# Side-chain preferences of an antibody Fv against a Hyloidea cystatin

## The starting design

The starting design was an antibody Fv for which no reliable position could be modelled on its target, a cystatin domain-containing protein from Hyloidea. All structures and binding outcomes described here were computed, and none was measured. Residues are numbered sequentially along each chain, without an antibody numbering scheme.

Target sequence: MAGTTNEQAGEPIPHRLGGFGDEKPATEEIQEIVDSVKYDFLKQSGANATKFVALYYQSQVVAGTNYRIKVDIGGDCYCLEIFVPLPYTGNKPELTSYKKKETCKDVCHS

Starting design: VH: QVQLVQSGAEVKKPGASVKVSCKASGYTFTLRNYNWVRQAPGQGLEWIGVISPLQDATWLDQKFKDRVTITVDKSTSTAYMELSSLRSEDTAVYYCARSPLFDGYLDYWGQGTLVTVSS VL: EIVLTQSPATLSLSPGERATLSCRASESLDDGENVELNWFQQKPGQPPKLLIHAASTLASGVPSRFSGSGSGTDFTLTISSLEPEDFAVYFCQQVSNGRVTFGGGTKVEIK

Backbone model:
């Protein structure tokens, strides 16, 4: 089942410096990004997760993409910052920071 | 279930261009990257390039940079490869193959498209 | 600029025998955690089929008689007991530094 069908594909996103964009609901792609760093997050944070569900995200285009992703881990909410490199650089997504939040209602801030 | 279905065989003259399509089904199109690989008759495999729909980014082997354009159409779940300025040595079967977002292994392949370049 | 050299070019064996296929990289491919060395099988008139990824991880649906091993520059695909459907060409592939390269292939043929 496809999502939106009207986006032009195939053109490189211009690299730019700037702030993160508006918060959007997480997608299957965003969930895959958080899943790729789940082990690192649990190891570094010591958190006990009963689930690991991305709720919302913001993104910033660099040489790759920086994401801020709000993740519900069951009882606690975290804001993860994850760098996703350009494909085939030999590098994998990297968890760059995380911050525990008391509620999942607020937008993730830097 | 997972399928990559490519467009049909093409016969071209030197100097022409060819555009091969690769329609994906059975999964969310943007959760994968799309690679193009060719194989000349009786020869090995040669990687052409990859496109990431998630990041709208492409990576091309240096050999093909000036003659290949790789694109996707998210609305039809279709990847495309266009090779220009065709030569007889471009005669090959052209495959599309998907890879995970963050790895380079090619877990599903299209059936291949024979492109024949002859005068 | 990584070159993958596969040997032997042809391996002539009978069903039931063990096949050992080599793939040697011109540079080390791993840092111990993130090796991208993959193995494919190709039969005439068919696209390649993934067998092994990450040097040793068996792809879904691939019989357990296939296994991969190796690190650094030296990698091996092993077929423990050849079945009739295993007579095919096998390719290794690496992904690093923004490039994908394939080895030249090893043809496993019936003796």
């Amino acid at each position: 089942m496809a999502g939106t069908t009207n986006e032009q594909a195939g053109e490189p996103i211009p690299h730019r410096l700037g702030g993160f964009g508006d918060e959007k609901p997480a997608t299957e792609e965003i969930q895959e990004i958080v899943d790729s760093v789940k082990y690192d997050f649990l190891k570094q944070s010591g958190a006990n997760a009963t689930k690991f569900v991305a709720l919302y995200y913001q993104s910033q285009v660099v040489a790759g993409t920086n994401y801020r992703i709000k993740v519900d881990i069951g009882g606690d909410c975290y804001c993860l910052e994850i760098f996703v490199p350009l494909p085939y650089t030999g590098n994998k997504p990297e968890l760059t920071s995380y911050k525990k939040k008391e509620t999942c209602k607020d937008v993730c801030h830097s | 279930q997972v399928q990559l279905v490519q467009s049909g065989a093409e016969v071209k003259k030197p100097g022409a261009s060819v555009k091969v399509s690769c329609k994906a089904s059975g999964y969310t199109f943007t959760l994968r990257n799309y690679n193009w690989v060719r194989q000349a008759p009786g020869q090995g495999l040669e990687w052409i390039g990859v496109i990431s729909p998630l990041q709208d980014a492409t990576w091309l082997d240096q050999k093909f940079k000036d003659r290949v354009t790789i694109t996707v159409d998210k609305s039809t779940s279709t990847a495309y490869m266009e090779l220009s300025s065709l030569r007889s040595e471009d005669t090959a079967v052209y495959y599309c193959a998907r890879s995970p977002l963050f790895d380079g292994y090619l877990d599903y392949w299209g059936q291949g498209t024979l492109v024949t370049v002859s005068s | 600029e990584i070159v993958l050299t596969q040997s032997p070019a042809t391996l002539s064996l009978s069903p039931g025998e063990r096949a050992t296929l080599s793939c040697r990289a011109s540079e080390s491919l791993d840092d111990g955690e993130n090796v991208e060395l993959n193995w494919f099988q190709q039969k005439p008139g068919q696209p390649p089929k993934l067998l092994i990824h990450a040097a040793s991880t068996l792809a879904s649906g691939v019989p357990s008689r296939f296994s991969g091993s190796g690190s650094g520059t030296d990698f091996t695909l092993t077929i423990s007991s050849l079945e009739p459907e295993d007579f095919a060409v096998y390719f290794c592939q690496q992904v690093s530094n923004g490039r994908v390269t394939f080895g030249g292939g090893t043809k496993v043929e019936i003796k």

## The heavy-chain loops and CDR-L3

The first trial combined heavy-chain Val50→Pro in CDR-H2 with Gly104→Asn in CDR-H3; neither original residue had assignable contacts. Relative to the start, predicted affinity was raised, and this variant became the current lead. Both new residues packed against target Tyr88, and Asn104 also hydrogen-bonded to its backbone. Together they probably gave the Fv an anchor on this aromatic residue.

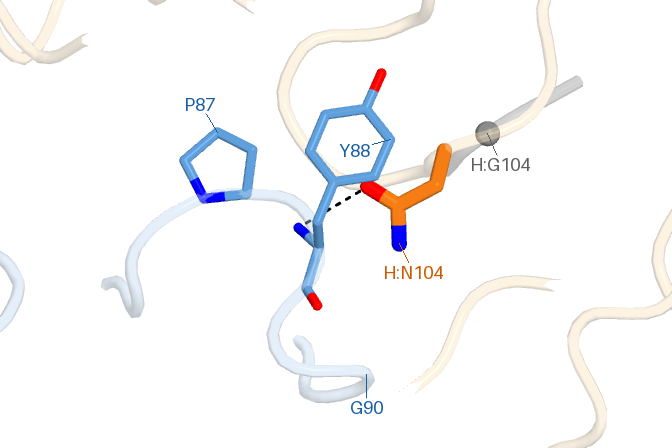
Heavy-chain Gly104→Asn beside target Pro87, Tyr88 and Gly90, with the old side chain in gray, the new in orange and target residues in blue. These views use one predicted model apiece and draw its polar contacts as dashes; only those that persist from model to model count as bonds in the text.

The second trial made heavy-chain Thr30→Ser, Phe102→Tyr and Leu106→Trp, with light-chain Gly98→Gln. Thr30 had hydrogen-bonded to target Glu29, Leu106 had grazed target Tyr88, and Gly98 had bonded to it backbone to backbone. Phe102 had lain against target Glu32, Ile33, Ser36, Val84 and Pro93, its backbone bonding to Lys92. The variant was predicted to bind far less tightly. No dependable pose remained; an added hydroxyl in the partly hydrophobic site around Phe102 was one possible cause.

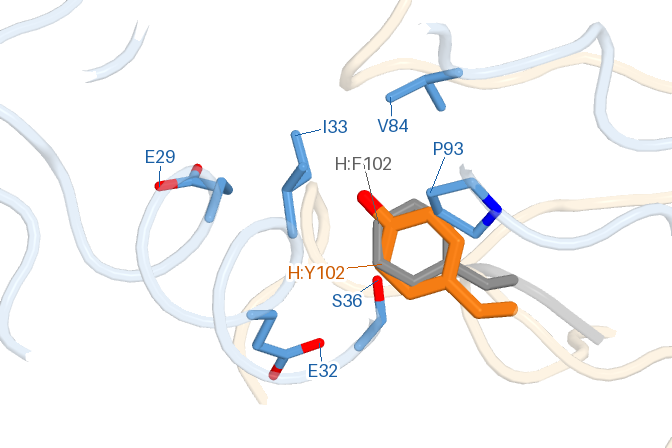
Heavy-chain Phe102→Tyr among target Glu29, Glu32, Ile33, Ser36, Val84 and Pro93.

Heavy-chain Asn35→Met, Ser99→Asp, Phe102→Glu and Asp103→Met were examined next. Asn35 had hydrogen-bonded to target Tyr88, Ser99 had brushed it, Phe102 had occupied the same site, and Asp103 had formed a salt bridge with target Lys92. Modelled binding was greatly diminished, and the Fv could no longer be placed. Removing the bridge and introducing an acid near target Glu32 were both plausible penalties.

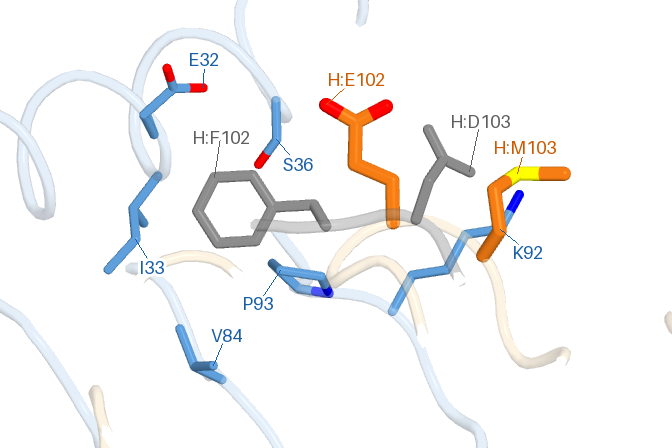
Heavy-chain Phe102→Glu and Asp103→Met with target Glu32, Ile33, Ser36, Val84, Lys92 and Pro93.

The fourth trial paired heavy-chain Leu101→Met with light-chain Arg99→Pro. Leu101 had rested on target Glu32, while Arg99 had only skimmed target Tyr88. This variant was expected to bind better and was adopted as the current lead. Met101 reached both target Glu29 and Glu32, suggesting that a longer, flexible side chain suited the helix surface; Pro99 had no persistent contact at this stage. Heavy-chain Pro50 gained packing on target Pro87, although heavy-chain Thr28 and Asn35 lost their hydrogen bonds to target Glu28 and Tyr88, respectively, and Asn35 its packing too.

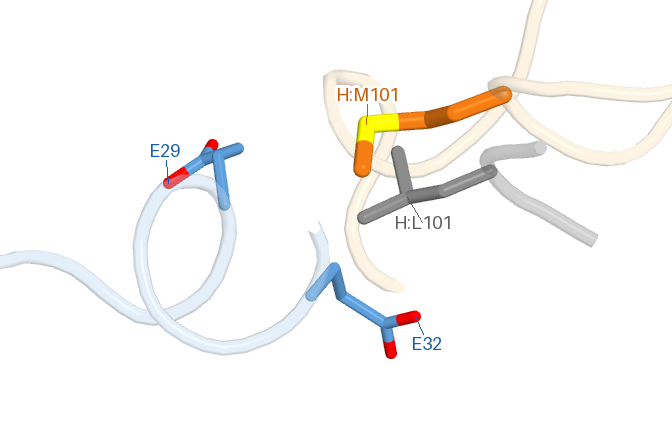
Heavy-chain Leu101→Met against target Glu29 and Glu32.

In the fifth trial, heavy-chain Thr30→Lys, Gln55→Thr, Ala57→Met and Phe102→Lys were combined. Thr30 and Phe102 had kept their earlier contacts, and Ala57 had lain at the edge of target Leu86 and Pro87. Gln55 had hydrogen-bonded to target Thr65 and the backbone of Val84 and Pro85. Predicted affinity decreased sharply, and the pose became uncertain. Threonine was probably too short to span those partners, and lysine a poor replacement for an aromatic ring.

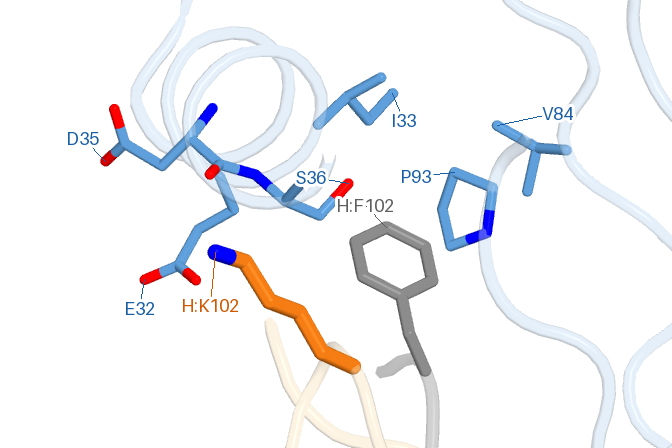
Heavy-chain Phe102→Lys, laid onto the earlier design's pose, with target Glu32, Ile33, Asp35, Ser36, Val84 and Pro93.

The sixth trial introduced heavy-chain Thr28→Arg, Thr30→Ser, Asn33→Asp and Met101→Pro. Thr28 and Asn33 had made glancing contact with target Glu28 and Pro87, respectively; Thr30 had held target Glu29, and Met101 had covered Glu29 and Glu32. Against the current lead, computed binding was much weaker, with no settled pose. Proline may have removed helix packing and distorted CDR-H3, though its effect was not isolated.

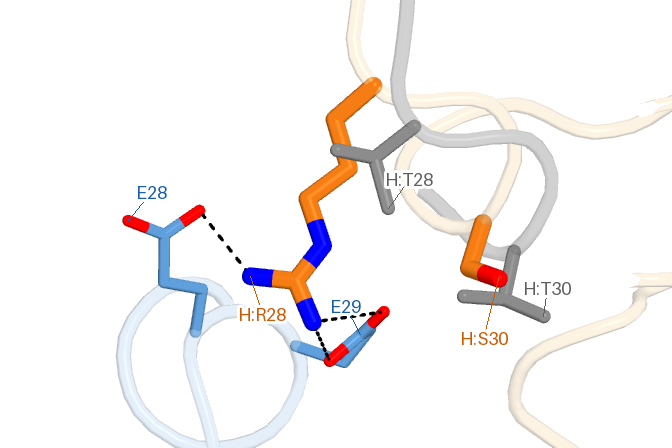
Heavy-chain Thr28→Arg and Thr30→Ser near target Glu28 and Glu29.

## CDR-H2 and the light-chain loops

The seventh trial joined heavy-chain Thr58→Pro and Trp59→Phe to light-chain Gly32→Ile and Glu36→Gln. Trp59 had packed on target Tyr88 and Glu36 had formed a salt bridge with target Lys92; the others had no lasting contacts. Predicted affinity was raised, making this the current lead. The pose shifted, Phe59 retained the Tyr88 packing, and Gln36 only brushed Lys92, while Pro58 and Ile32 stayed clear of the target. These contacts did not explain the gain, but suggested that this salt bridge was dispensable.

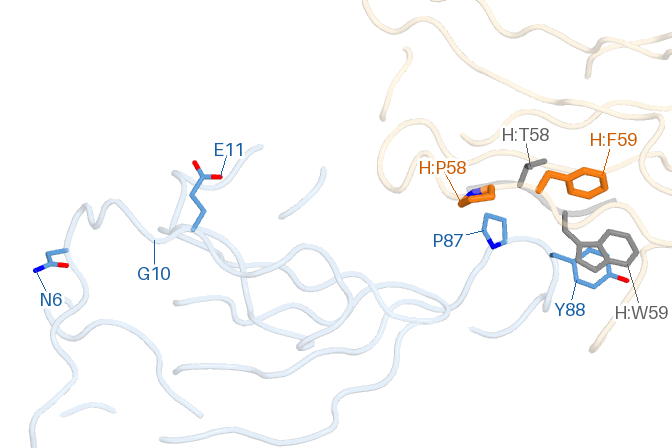
Heavy-chain Trp59→Phe and Thr58→Pro with target Asn6, Gly10, Glu11, Pro87 and Tyr88.

Heavy-chain Leu54→Met, Met101→His and Phe102→Asn followed, with light-chain Gly98→Gln. Leu54 had packed on target Glu29 and Ile33, and Met101 and Phe102 against the same helix. The backbone of Gly98 was by then bonded to that of target Thr89. The model indicated much looser binding and gave no reliable pose. Nonpolar cover of the helix was probably lost, and a side chain at light-chain position 98 may have hindered the close backbone approach.

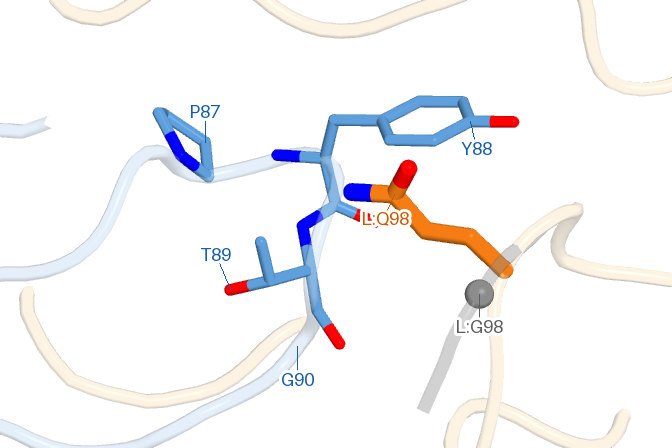
Light-chain Gly98→Gln, laid onto the earlier design's pose, beside target Pro87, Tyr88, Thr89 and Gly90.

The ninth trial examined heavy-chain Thr28→Ser and Phe59→Tyr with light-chain Asn34→Gln and Gln36→Glu. Phe59 had packed on target Tyr88, Thr28 had grazed target Glu28, and both light-chain residues had grazed target Lys92. Predicted binding was diminished. Ser28 and Gln34 kept their marginal contacts, but Tyr59 lost its hold on Tyr88, and Glu36 did not recover the salt bridge. The lost aromatic packing was a likely contributor.

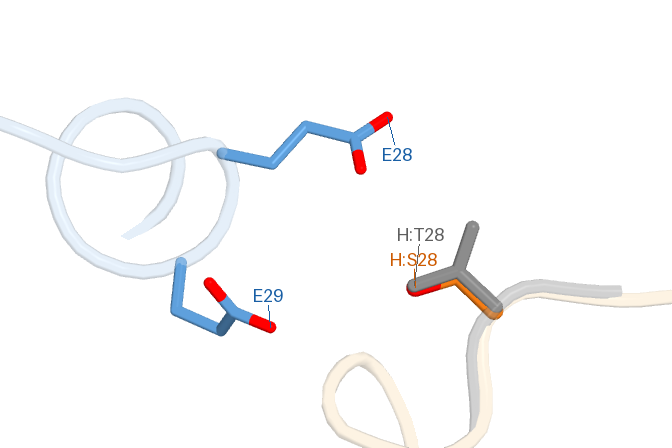
Heavy-chain Thr28→Ser near target Glu28 and Glu29.

## CDR-H1 and its neighbours

The tenth trial paired heavy-chain Leu31→Lys with light-chain Ser96→Asn. Leu31 had packed on target Glu28 and Glu29, and Ser96 had skimmed target Thr89 and Gly90. This variant was expected to bind far worse. Yet Lys31 formed salt bridges with target Glu28 and Glu32, while Asn96 lightly touched target Thr89 and Asn91. Exposed salt bridges often barely repay the cost of shedding water, and these may not have compensated for the lost packing on Glu29.

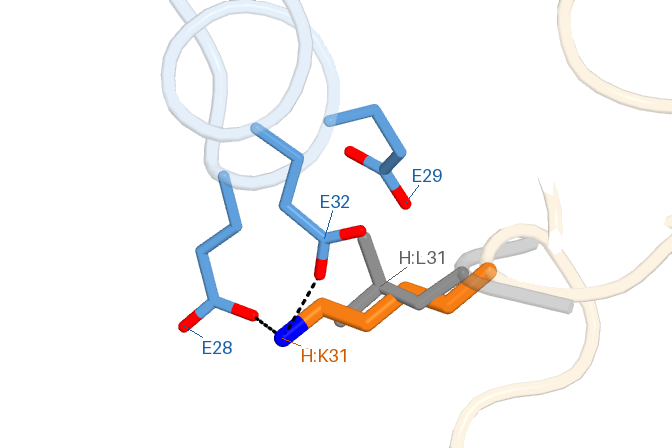
Heavy-chain Leu31→Lys with target Glu28, Glu29 and Glu32.

Heavy-chain Leu31→Asn was then combined with Asn33→Phe, altering both the packing on target Glu28 and Glu29 and a faint contact with target Pro87. Computed affinity decreased steeply, leaving no trustworthy pose. A polar residue at position 31 may again have been unsuitable, or the new ring may have crowded the target loop.

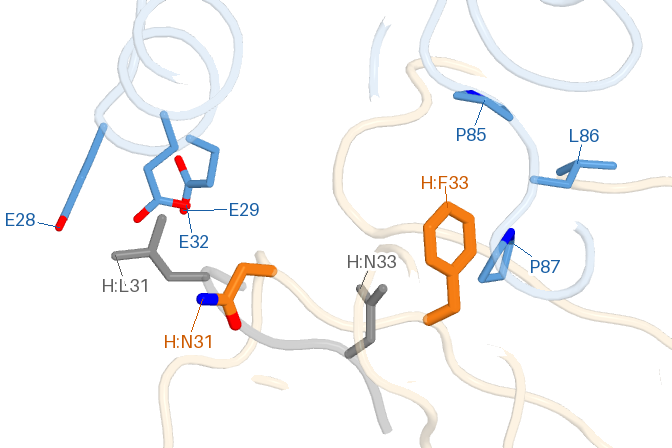
Heavy-chain Leu31→Asn and Asn33→Phe with target Glu28, Glu29, Glu32, Pro85, Leu86 and Pro87.

## CDR-H3 and the surrounding loops

The twelfth trial made heavy-chain Leu54→Tyr and Phe102→Asn, replacing two residues that had packed on target Ile33 and its neighbours. Predicted binding was far weaker than for the current lead. The Fv adopted a different pose, with Tyr54 on target Leu86 and Tyr88, and Asn102 against target Phe83, its backbone bonding to Asn66. The original pose had probably depended on the lost hydrophobic contacts.

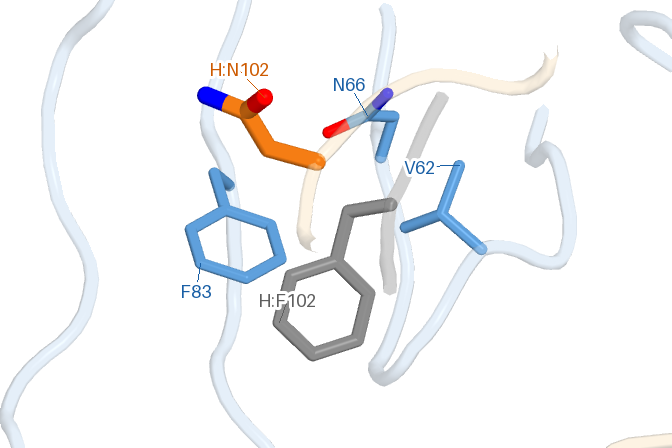
Heavy-chain Phe102→Asn with target Val62, Asn66 and Phe83, the old binder laid onto the new pose.

The thirteenth trial combined heavy-chain Pro50→Val, Asp103→Gly and Asn104→Gly with light-chain Asn97→Ser. Pro50 had packed on target Pro87 and Tyr88, and Asp103 had paired with target Lys92; both asparagines had only fringed the target's Pro87–Asn91 stretch. Predicted affinity was lowered. Val50 preserved the packing and Ser97 stayed marginal, but the glycines merely grazed target Gly90. Heavy-chain Met101 lost target Glu29, and Phe102 exchanged packing on target Glu32 for Lys92. Without its salt bridge, a more flexible CDR-H3 may have slipped along the helix.

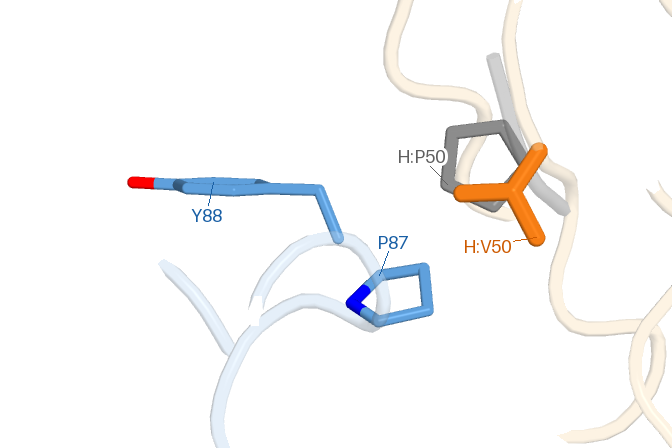
Heavy-chain Pro50→Val against target Pro87 and Tyr88.

Heavy-chain Phe102→Asn and Asp103→Ser next replaced the ring beside target Ile33 and Val84 and the acid paired with target Lys92. The modelled Fv bound much less tightly. It again took a different pose, with Asn102 at target Asn66 and Phe83, and Ser103 brushing target Val62. This recurrence suggested that Phe102 helped determine where the Fv sat.

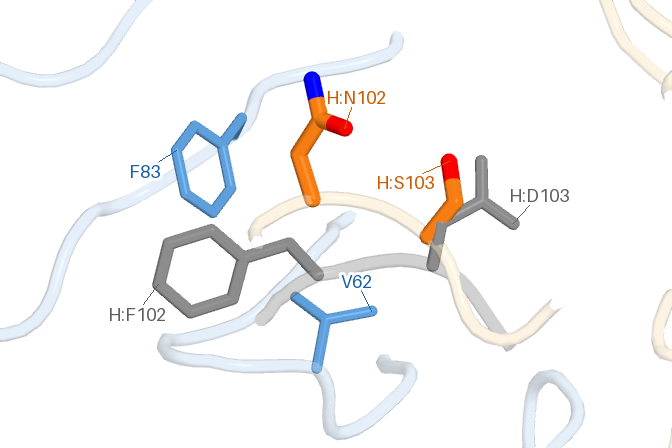
Heavy-chain Phe102→Asn and Asp103→Ser with target Val62 and Phe83, the old binder laid onto the new pose.

The fifteenth trial examined heavy-chain Leu31→Phe and Gln55→Ile. Leu31 had covered target Glu28 and Glu29, and Gln55 had bonded to target Thr65, Val84 and Pro85. Predicted binding was severely diminished, and no pose was resolved. Isoleucine could not supply those side-chain hydrogen bonds, and phenylalanine may have fitted the helix less well than leucine.

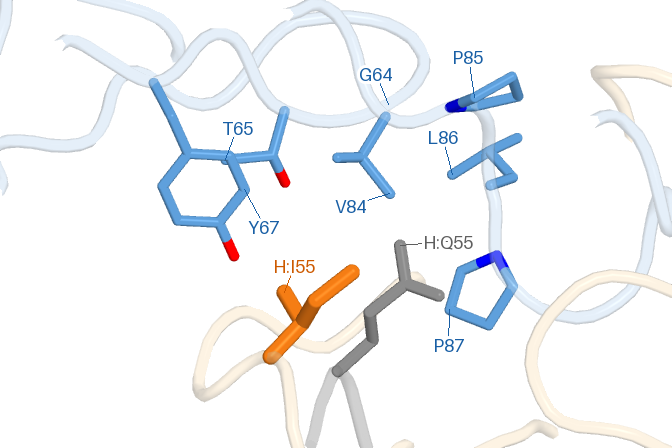
Heavy-chain Gln55→Ile with target Gly64, Thr65, Tyr67, Val84, Pro85, Leu86 and Pro87.

## CDR-L1 and CDR-L3

The sixteenth trial introduced light-chain Glu33→Asn, Val95→Thr, Asn97→Arg and Val100→Ser. Only Asn97 had touched the target, lightly, at Thr89 and Asn91. The variant was expected to bind better and became the current lead. Thr95 grazed target Gly90 and Arg97 target Thr89, while Asn33 and Ser100 made no stable contact. Light-chain Gln36 gained a hydrogen bond to the backbone of target Gly90, so the benefit may have come indirectly, through loop positioning.

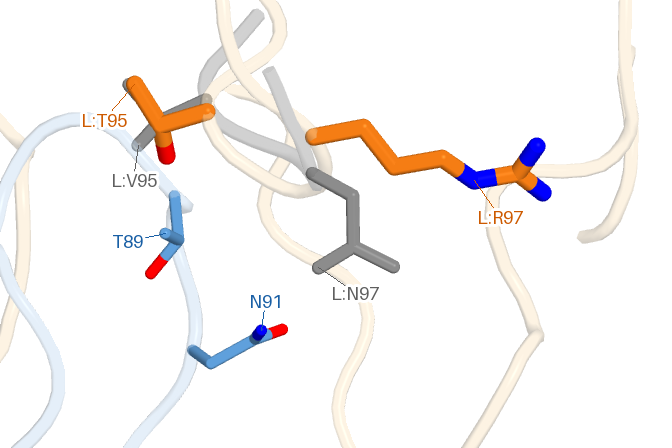
Light-chain Asn97→Arg and Val95→Thr near target Thr89 and Asn91.

## What the predictions favor

This last variant was the best overall, with a confidently modelled interface and far stronger predicted binding than the start. It carried the substitutions of the first, fourth, seventh and sixteenth trials.

Final design: VH: QVQLVQSGAEVKKPGASVKVSCKASGYTFTLRNYNWVRQAPGQGLEWIGPISPLQDAPFLDQKFKDRVTITVDKSTSTAYMELSSLRSEDTAVYYCARSPMFDNYLDYWGQGTLVTVSS VL: EIVLTQSPATLSLSPGERATLSCRASESLDDINNVQLNWFQQKPGQPPKLLIHAASTLASGVPSRFSGSGSGTDFTLTISSLEPEDFAVYFCQQTSRGPSTFGGGTKVEIK

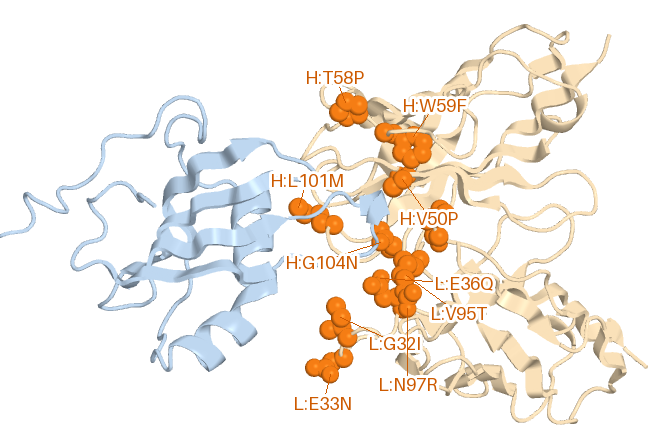
The final complex, with the target in pale blue, the binder in pale orange and side chains that differ from the start as orange spheres.

Because substitutions always came in groups, individual preferences remained inferences. On the target's Glu28–Ser36 helix, the predictions favored nonpolar side chains at heavy-chain Leu31, Leu54 and Met101, with Thr30 hydrogen-bonding to target Glu29. Heavy-chain Phe102 linked this helix to target Val84 and Pro93, and every variant replacing it fared far worse.

Around target Pro87 and Tyr88, they favored close packing by heavy-chain Trp47, Pro50, Ser52 and Phe59 and light-chain Pro99. The preferred polar partners were heavy-chain Gln55 for target Thr65 and the Val84–Pro85 backbone, heavy-chain Asp103 for target Lys92, and light-chain Gly98 and Gln36 for the backbone of target Thr89 and Gly90, respectively.

The predictions argued against adding a hydroxyl to either heavy-chain phenylalanine, removing the amide of Gln55 or the charge of Asp103, enlarging Gly98, and trading nonpolar packing for positive charge merely because the target helix was acidic.